# Shaping a minibinder against a copper chaperone

An arginine stood out on a helix of our target, a copper chaperone from Actinomycetes. In the starting complex with a 91-residue minibinder, it faced both acidic and basic side chains.

The target sequence: MDTLVLRVSGMSCGGCEQRIGAVLRRVEGVREVAADHTTGAVRVHVGSALLDRGVLAERLESAGYEVVEGTGR

The starting binder: SMSLEELKIKIKNQVEEAMKKIEKLAEEGKEKEAKEEIQESDFLIVEIEEMGKKNGLSEEEEKIFKEFFRLNDRKFRRFVIRVLKKLKKNQ

Structure prediction before any mutation:
Amino acid sequence: MDTLVLRVSGMSCGGCEQRIGAVLRRVEGVREVAADHTTGAVRVHVGSALLDRGVLAERLESAGYEVVEGTGR
Amino acid sequence: SMSLEELKIKIKNQVEEAMKKIEKLAEEGKEKEAKEEIQESDFLIVEIEEMGKKNGLSEEEEKIFKEFFRLNDRKFRRFVIRVLKKLKKNQ
Repeated sequence: MDTLVLRVSGMSCGGCEQRIGAVLRRVEGVREVAADHTTGAVRVHVGSALLDRGVLAERLESAGYEVVEGTGR
Repeated sequence: SMSLEELKIKIKNQVEEAMKKIEKLAEEGKEKEAKEEIQESDFLIVEIEEMGKKNGLSEEEEKIFKEFFRLNDRKFRRFVIRVLKKLKKNQ
């Protein structure tokens, strides 16, 4: 199970953590999501080698979130 | 519990009303408010998807709702991408 890490700007409260988690858990291949509003980090455990950071970033951006960088970790 | 037809109406109305409200905010130059409305609307759409899974629909009804939901969700996502591009270009 691989872990992808994204950084999301504007995540200022626990409500945003819940929303981001709900959004990403609906993406095919996503197993678990942990969002941390204090750091802006979103950790995504994936079960598919075809699922990458770009797909997740595009889904978040289509939900109105800004992804500012990703190291893949 | 909601019937298949009620769920279909719910997702269709949620998407249409969200797009109308977001478009107005974007036309008024209210970028922050438009982004916040997009975020809330996307979450509400996800919640409607969950209702379809937990609403006692038959297996056949669930397949019908899943496809109807997918079309409306795709329409919303394409709309959001277009709006966000417009907002960035107008800055």

Every structure here, and every gain, loss or lack of change, was estimated by computation rather than measured.

That arginine was the target's Arg26. The binder's second helix ran past it and across to the target's loop at Gly64 and Tyr65, while the third helix met the target's Arg59 and Ser62. Each candidate was made by editing the binder, always from the best design so far.

## Around the target's Arg26 and Arg19

We began with Lys53 to Thr and Leu84 to Glu, and predicted affinity fell steeply. Lys53, on the second helix, had sat near the like charge of target Arg26, while Leu84, on the third, had grazed target Glu61 and Gly64. The candidate could not be placed reliably, so its new contacts were unknown. An acid near Glu61 may have been repelled.

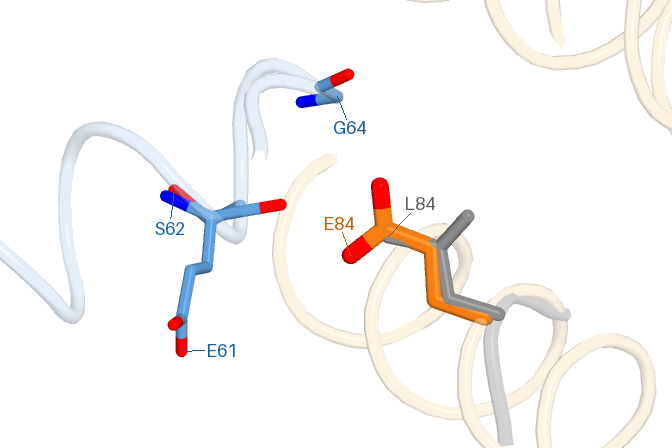
Leu84 to Glu, overlaid on the earlier pose, with the old side chain gray, the new one orange and target Glu61, Ser62 and Gly64 blue. In every panel, a dashed line is a polar contact in that particular model; only those that persist from model to model count as bonds in the text.

Next came Glu40 to Lys and Lys53 to Glu. Predicted affinity rose sharply. Position 53 went from facing a like charge to forming a salt bridge with target Arg26, and Lys40 lay against target Arg19, which Glu40 had only brushed. Binder Arg77 and Val80 lost their packing against target Ser62. The charge reversal at 53 seemed the likelier cause, though it was not isolated. Both edits were carried forward.

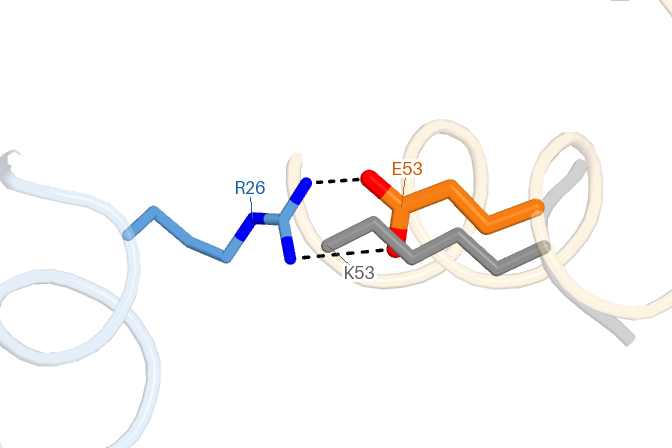
Lys53 to Glu beside target Arg26.

Lys35 to His, Gln39 to Phe and Glu53 to Ser were together predicted to be very harmful. Lys35 had skimmed the target's loop, Gln39 had hydrogen-bonded to the backbone of target Gly64, and Glu53 had paired with target Arg26. No dependable arrangement emerged, perhaps because phenylalanine lacks the amide and serine the charge for those interactions.

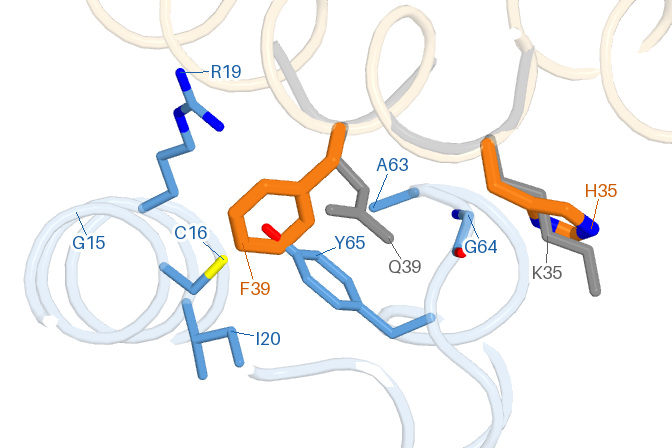
Gln39 to Phe and Lys35 to His, overlaid near target Ala63, Gly64 and Tyr65.

With Lys40 to Arg and Glu49 to Leu, predicted affinity fell. Arg40 still leaned on target Arg19, and Leu49 still touched target Arg26, but without the salt bridge. Binder Val46 also lost contact with target Val23. The missing charge pair was a plausible cause.

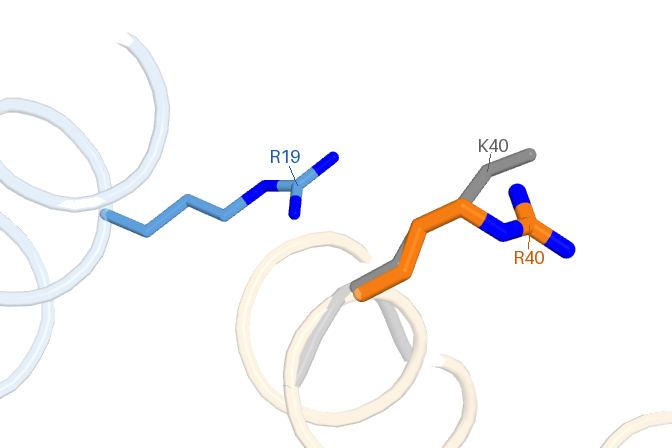
Lys40 to Arg beside target Arg19.

Another candidate combined Lys35 to Tyr, Lys40 to Leu and Arg77 to Met, and predicted affinity fell a long way. The lysines had touched the target's loop and Arg19, while Arg77 had rested against target Arg59 despite their shared charge. Removing that repulsion might have looked attractive, but no trustworthy complex was obtained, and the old contacts did not explain why.

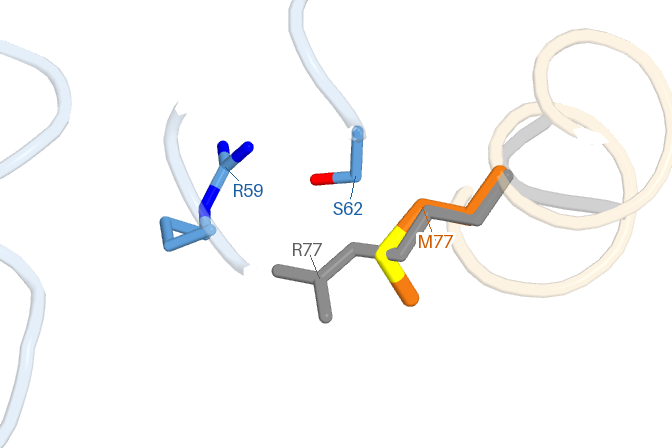
Arg77 to Met, overlaid near target Arg59 and Ser62.

## Along the binder's second helix

Gln14 to Met, Gln39 to Glu and Leu84 to Arg were predicted to be strongly harmful. Gln14, on the first helix, had made no lasting target contact, and Leu84 very little. With the new geometry uncertain, suspicion fell on position 39: glutamate matches glutamine in shape, but cannot donate a hydrogen bond to a backbone carbonyl.

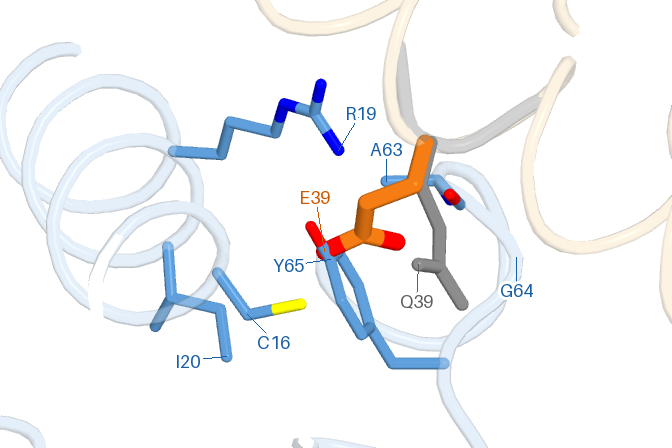
Gln39 to Glu, overlaid near target Ala63, Gly64 and Tyr65.

After Glu50 to Thr, Glu53 to Trp and Val80 to Phe, predicted affinity fell heavily. Both glutamates had contacted target Arg26, and Val80 had just reached target Ser62. The binder found no clear placement, possibly because it had lost negative charge around the arginine while gaining bulky rings.

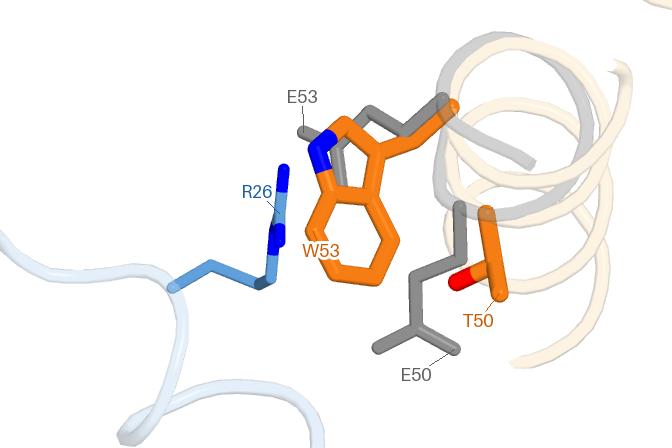
Glu53 to Trp and Glu50 to Thr, overlaid near target Arg26.

Pairing Gln39 to Glu with Val46 to Asp was predicted to do great harm. Gln39 had held the target's loop, and Val46 had nestled against target Val23 and Arg26. The new contacts were unresolved, but burying an acid at either spot would probably be costly, since charged groups must shed tightly held water.

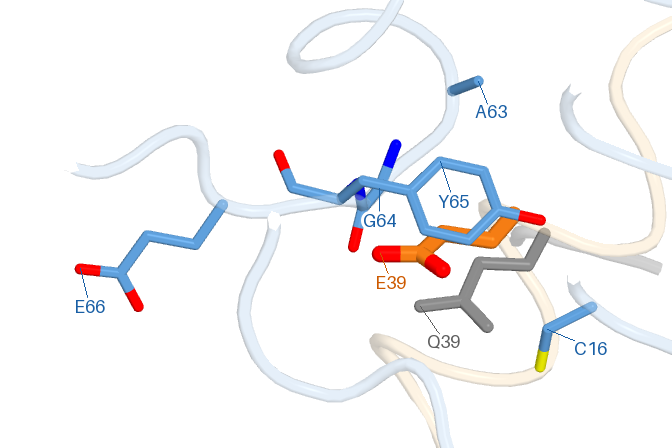
Gln39 to Glu, overlaid near target Gly64, Tyr65 and Glu66.

Then came Asp42 to Gln alone, and predicted affinity rose. Position 42 gave up a salt bridge with target Arg59 but stayed against target Ala63, while binder Arg77, Val80 and Ile81 gained contact with target Ser62. A neutral residue may have been easier to bury here, letting the third helix settle. A salt bridge, then, was not automatically worth keeping, and Gln42 joined the best design so far.

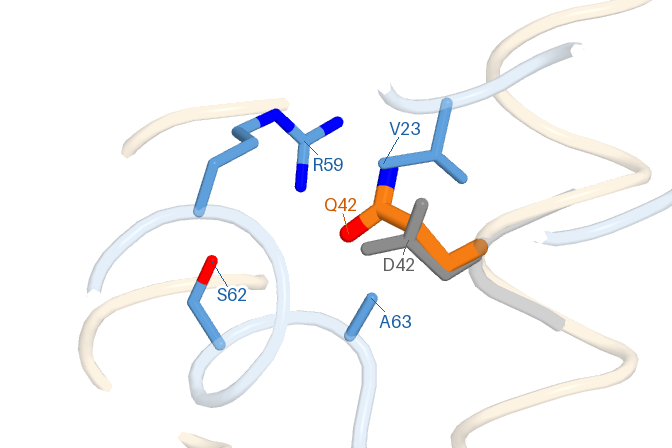
Asp42 to Gln among target Val23, Arg59, Ser62 and Ala63.

## Where the second and third helices met the target

Gln42 to Asp with Arg77 to Tyr sent predicted affinity far down. Gln42 had touched target Ala63, and Arg77 had lain along target Arg59 and Ser62. No credible complex remained. The reversal presumably gave back the previous gain, and a rigid ring may have been a poor substitute for flexible arginine.

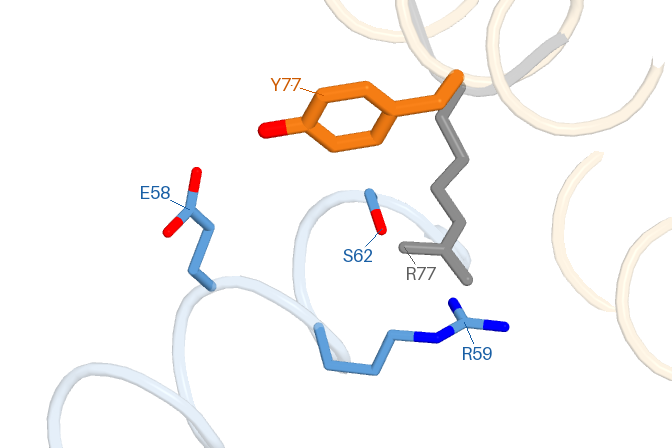
Arg77 to Tyr, overlaid near target Glu58, Arg59 and Ser62.

The candidate with Gln39 to Glu and Glu49 to Lys showed a large fall in predicted affinity. It replaced the amide bonded to target Gly64 and put a positive charge where an acid had paired with target Arg26. Either edit could have accounted for the lack of a well-defined fit.

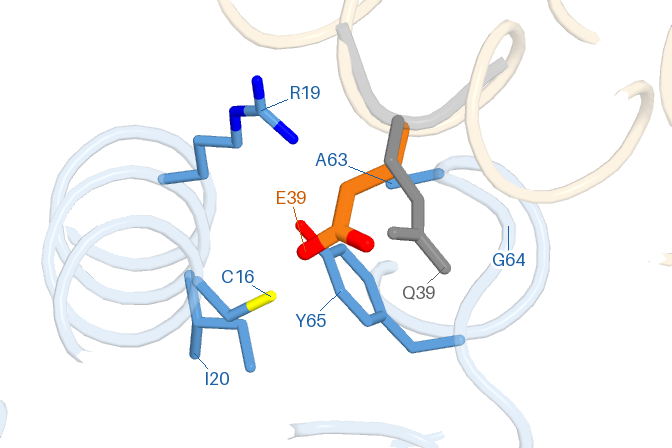
Gln39 to Glu, overlaid near target Arg19, Gly64 and Tyr65.

Ile38 to Ser and Arg77 to Asp were predicted to be severely harmful. Ile38 had covered target Ala63 and Gly64, and Arg77 had reached target Arg59 and Ser62. Aspartate offered a complementary charge for Arg59, yet the binder had no reliable position. Both replacements were shorter, so lost packing may have outweighed any attraction.

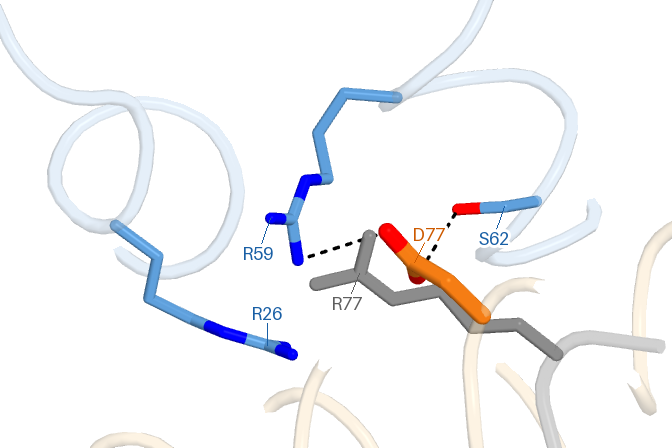
Arg77 to Asp with target Arg26, Arg59 and Ser62.

Val46 to Arg came by itself, and predicted affinity fell drastically. Valine had fitted against target Ala22, Val23 and Arg26. Here the blame lay with one edit, even without a dependable structure. A long, positive side chain probably suited neither this small nonpolar patch nor the target arginines beside it.

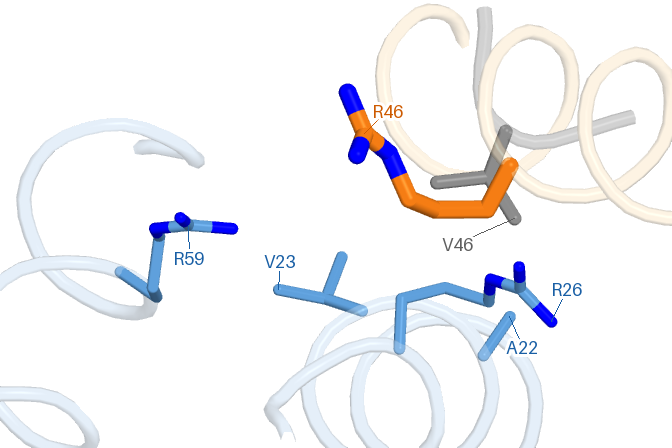
Val46 to Arg among target Ala22, Val23, Arg26 and Arg59.

Glu50 to Ala, Arg77 to Pro and Ile81 to Leu were predicted to be highly harmful as a set. Glu50 had by then only grazed target Arg26, whereas Arg77 and Ile81 had pressed against target Ser62. The new interface was uncertain, but proline, which lacks a backbone amide hydrogen, may have distorted the third helix.

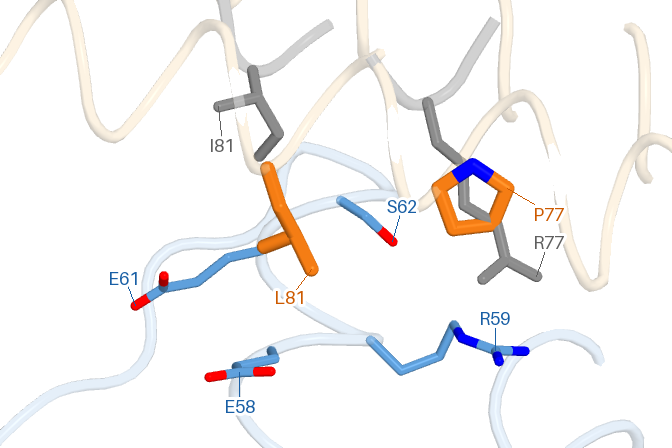
Arg77 to Pro and Ile81 to Leu near target Arg59, Glu61 and Ser62.

For Lys40 to Tyr with Arg77 to Tyr, predicted affinity fell sharply. Rings replaced the flexible chains that had met target Arg19, Arg59 and Ser62, and no convincing placement followed. The recurrence of position 77 in such losses was suggestive, although it had never been edited alone.

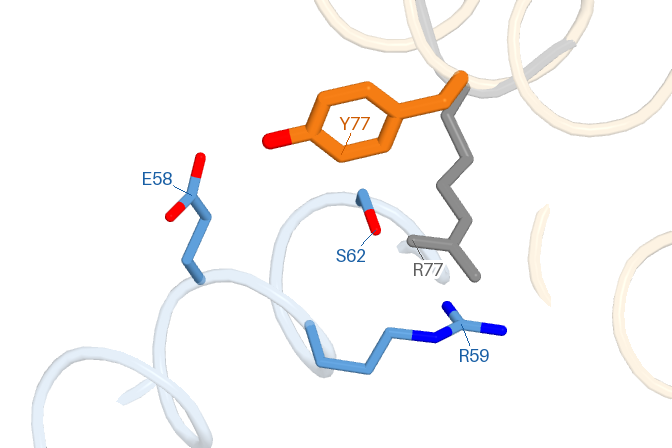
Arg77 to Tyr, overlaid beside target Arg59 and Ser62.

## From the target's Arg19 to its Gly64 loop

Lys40 to Leu, Gln42 to Ala and Val80 to Thr were together predicted to be helpful. Leu40 kept the contact with target Arg19 without a like charge, and the small Ala42 still met target Ala63. Where valine had simply touched target Ser62, Thr80 hydrogen-bonded to its backbone. Any of these might have contributed, and all three edits were carried forward.

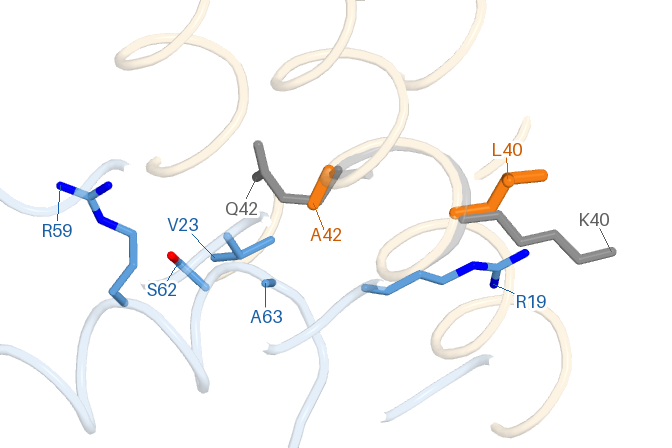
Gln42 to Ala and Lys40 to Leu near target Arg19, Arg59 and Ala63.

With Gln39 to Met and Leu40 to Asp, predicted affinity fell. Met39 stayed against target Gly64 and Tyr65 but lost the backbone hydrogen bond. Asp40 gained a salt bridge with target Arg19, while binder Phe43 lost touch with target Gln18. The new charge pair apparently did not repay those losses.

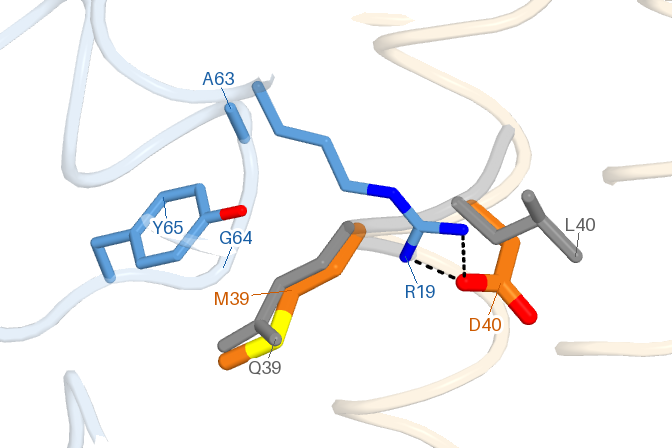
Gln39 to Met and Leu40 to Asp near target Arg19, Gly64 and Tyr65.

Gln39 to Ile, Phe43 to Asp and Val46 to Arg were predicted to be very harmful. The amide at the target's loop was gone, as was the ring that had spread over target Gln18, Arg19 and Ala22. The fit could not be established. Because Arg46 had been so damaging alone, this said little about the other two edits.

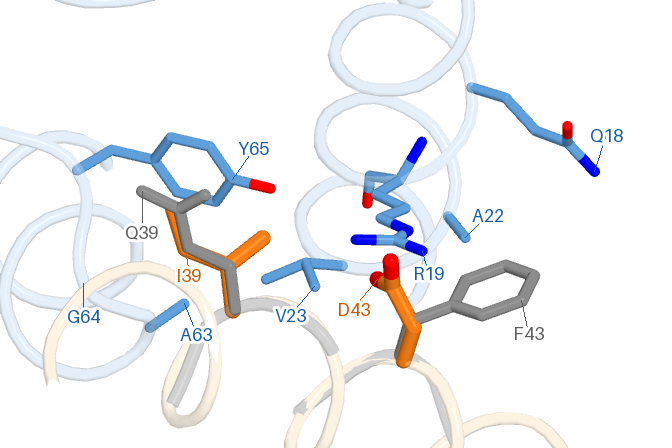
Gln39 to Ile and Phe43 to Asp, overlaid near target Arg19, Ala22 and Gly64.

Gln39 to Glu, Leu40 to Lys and Thr80 to Val brought a steep fall in predicted affinity. They removed the side chains bonded to the backbone of target Gly64 and Ser62 and restored a positive charge beside target Arg19. No reliable complex emerged. Since Lys40 and Val80 had been tolerated earlier, Glu39 was the main suspect.

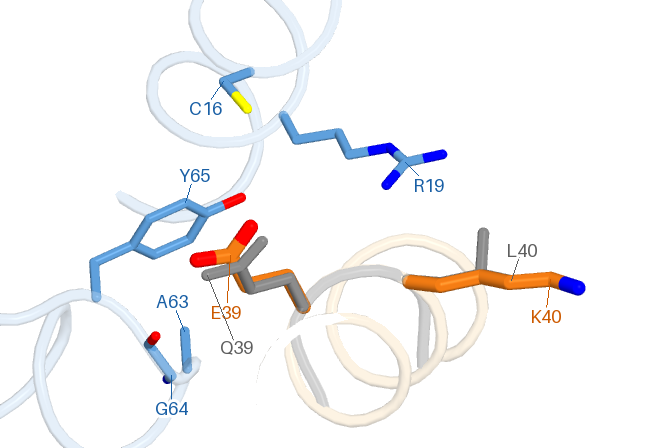
Gln39 to Glu and Leu40 to Lys, overlaid near target Arg19, Gly64 and Tyr65.

## The whole interface

The best design overall differed from the start by Glu40 to Leu, Asp42 to Ala, Lys53 to Glu and Val80 to Thr. Its predicted affinity was far higher, and its interface was modelled with confidence.

Its sequence: SMSLEELKIKIKNQVEEAMKKIEKLAEEGKEKEAKEEIQLSAFLIVEIEEMGEKNGLSEEEEKIFKEFFRLNDRKFRRFTIRVLKKLKKNQ

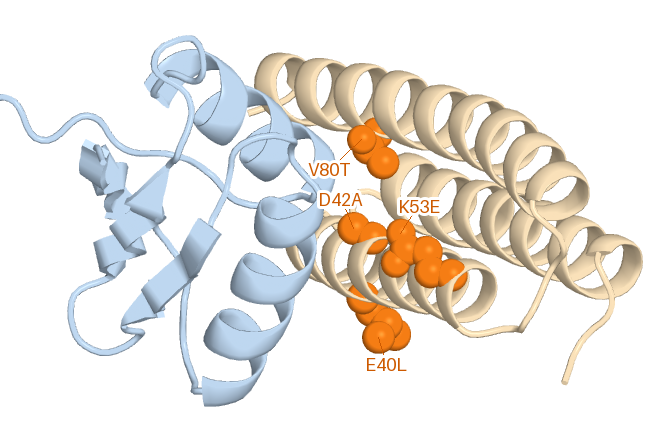
The final complex, with the target pale blue, the binder pale orange and side chains that differ from the start as orange spheres.

So what did this target want? On the binder's second helix, the predictions favored nonpolar side chains: Ile38 against target Ala63 and Gly64, with Phe43 and a compact Val46 around target Ala22. They favored glutamine at 39 for the backbone of target Gly64, a neutral residue at 42, and glutamates at 49 and 53 for target Arg26. Leucine at 40 suited target Arg19, though it was only tested in combination.

On the third helix, the favored design had Arg77, Thr80 and Ile81 gathered around target Ser62, with threonine bonding to its backbone. The clearest thing to avoid was arginine at 46. Less directly, because those edits came in groups, the predictions argued against replacing binder Gln39 or Arg77, or removing the acids that faced target Arg26.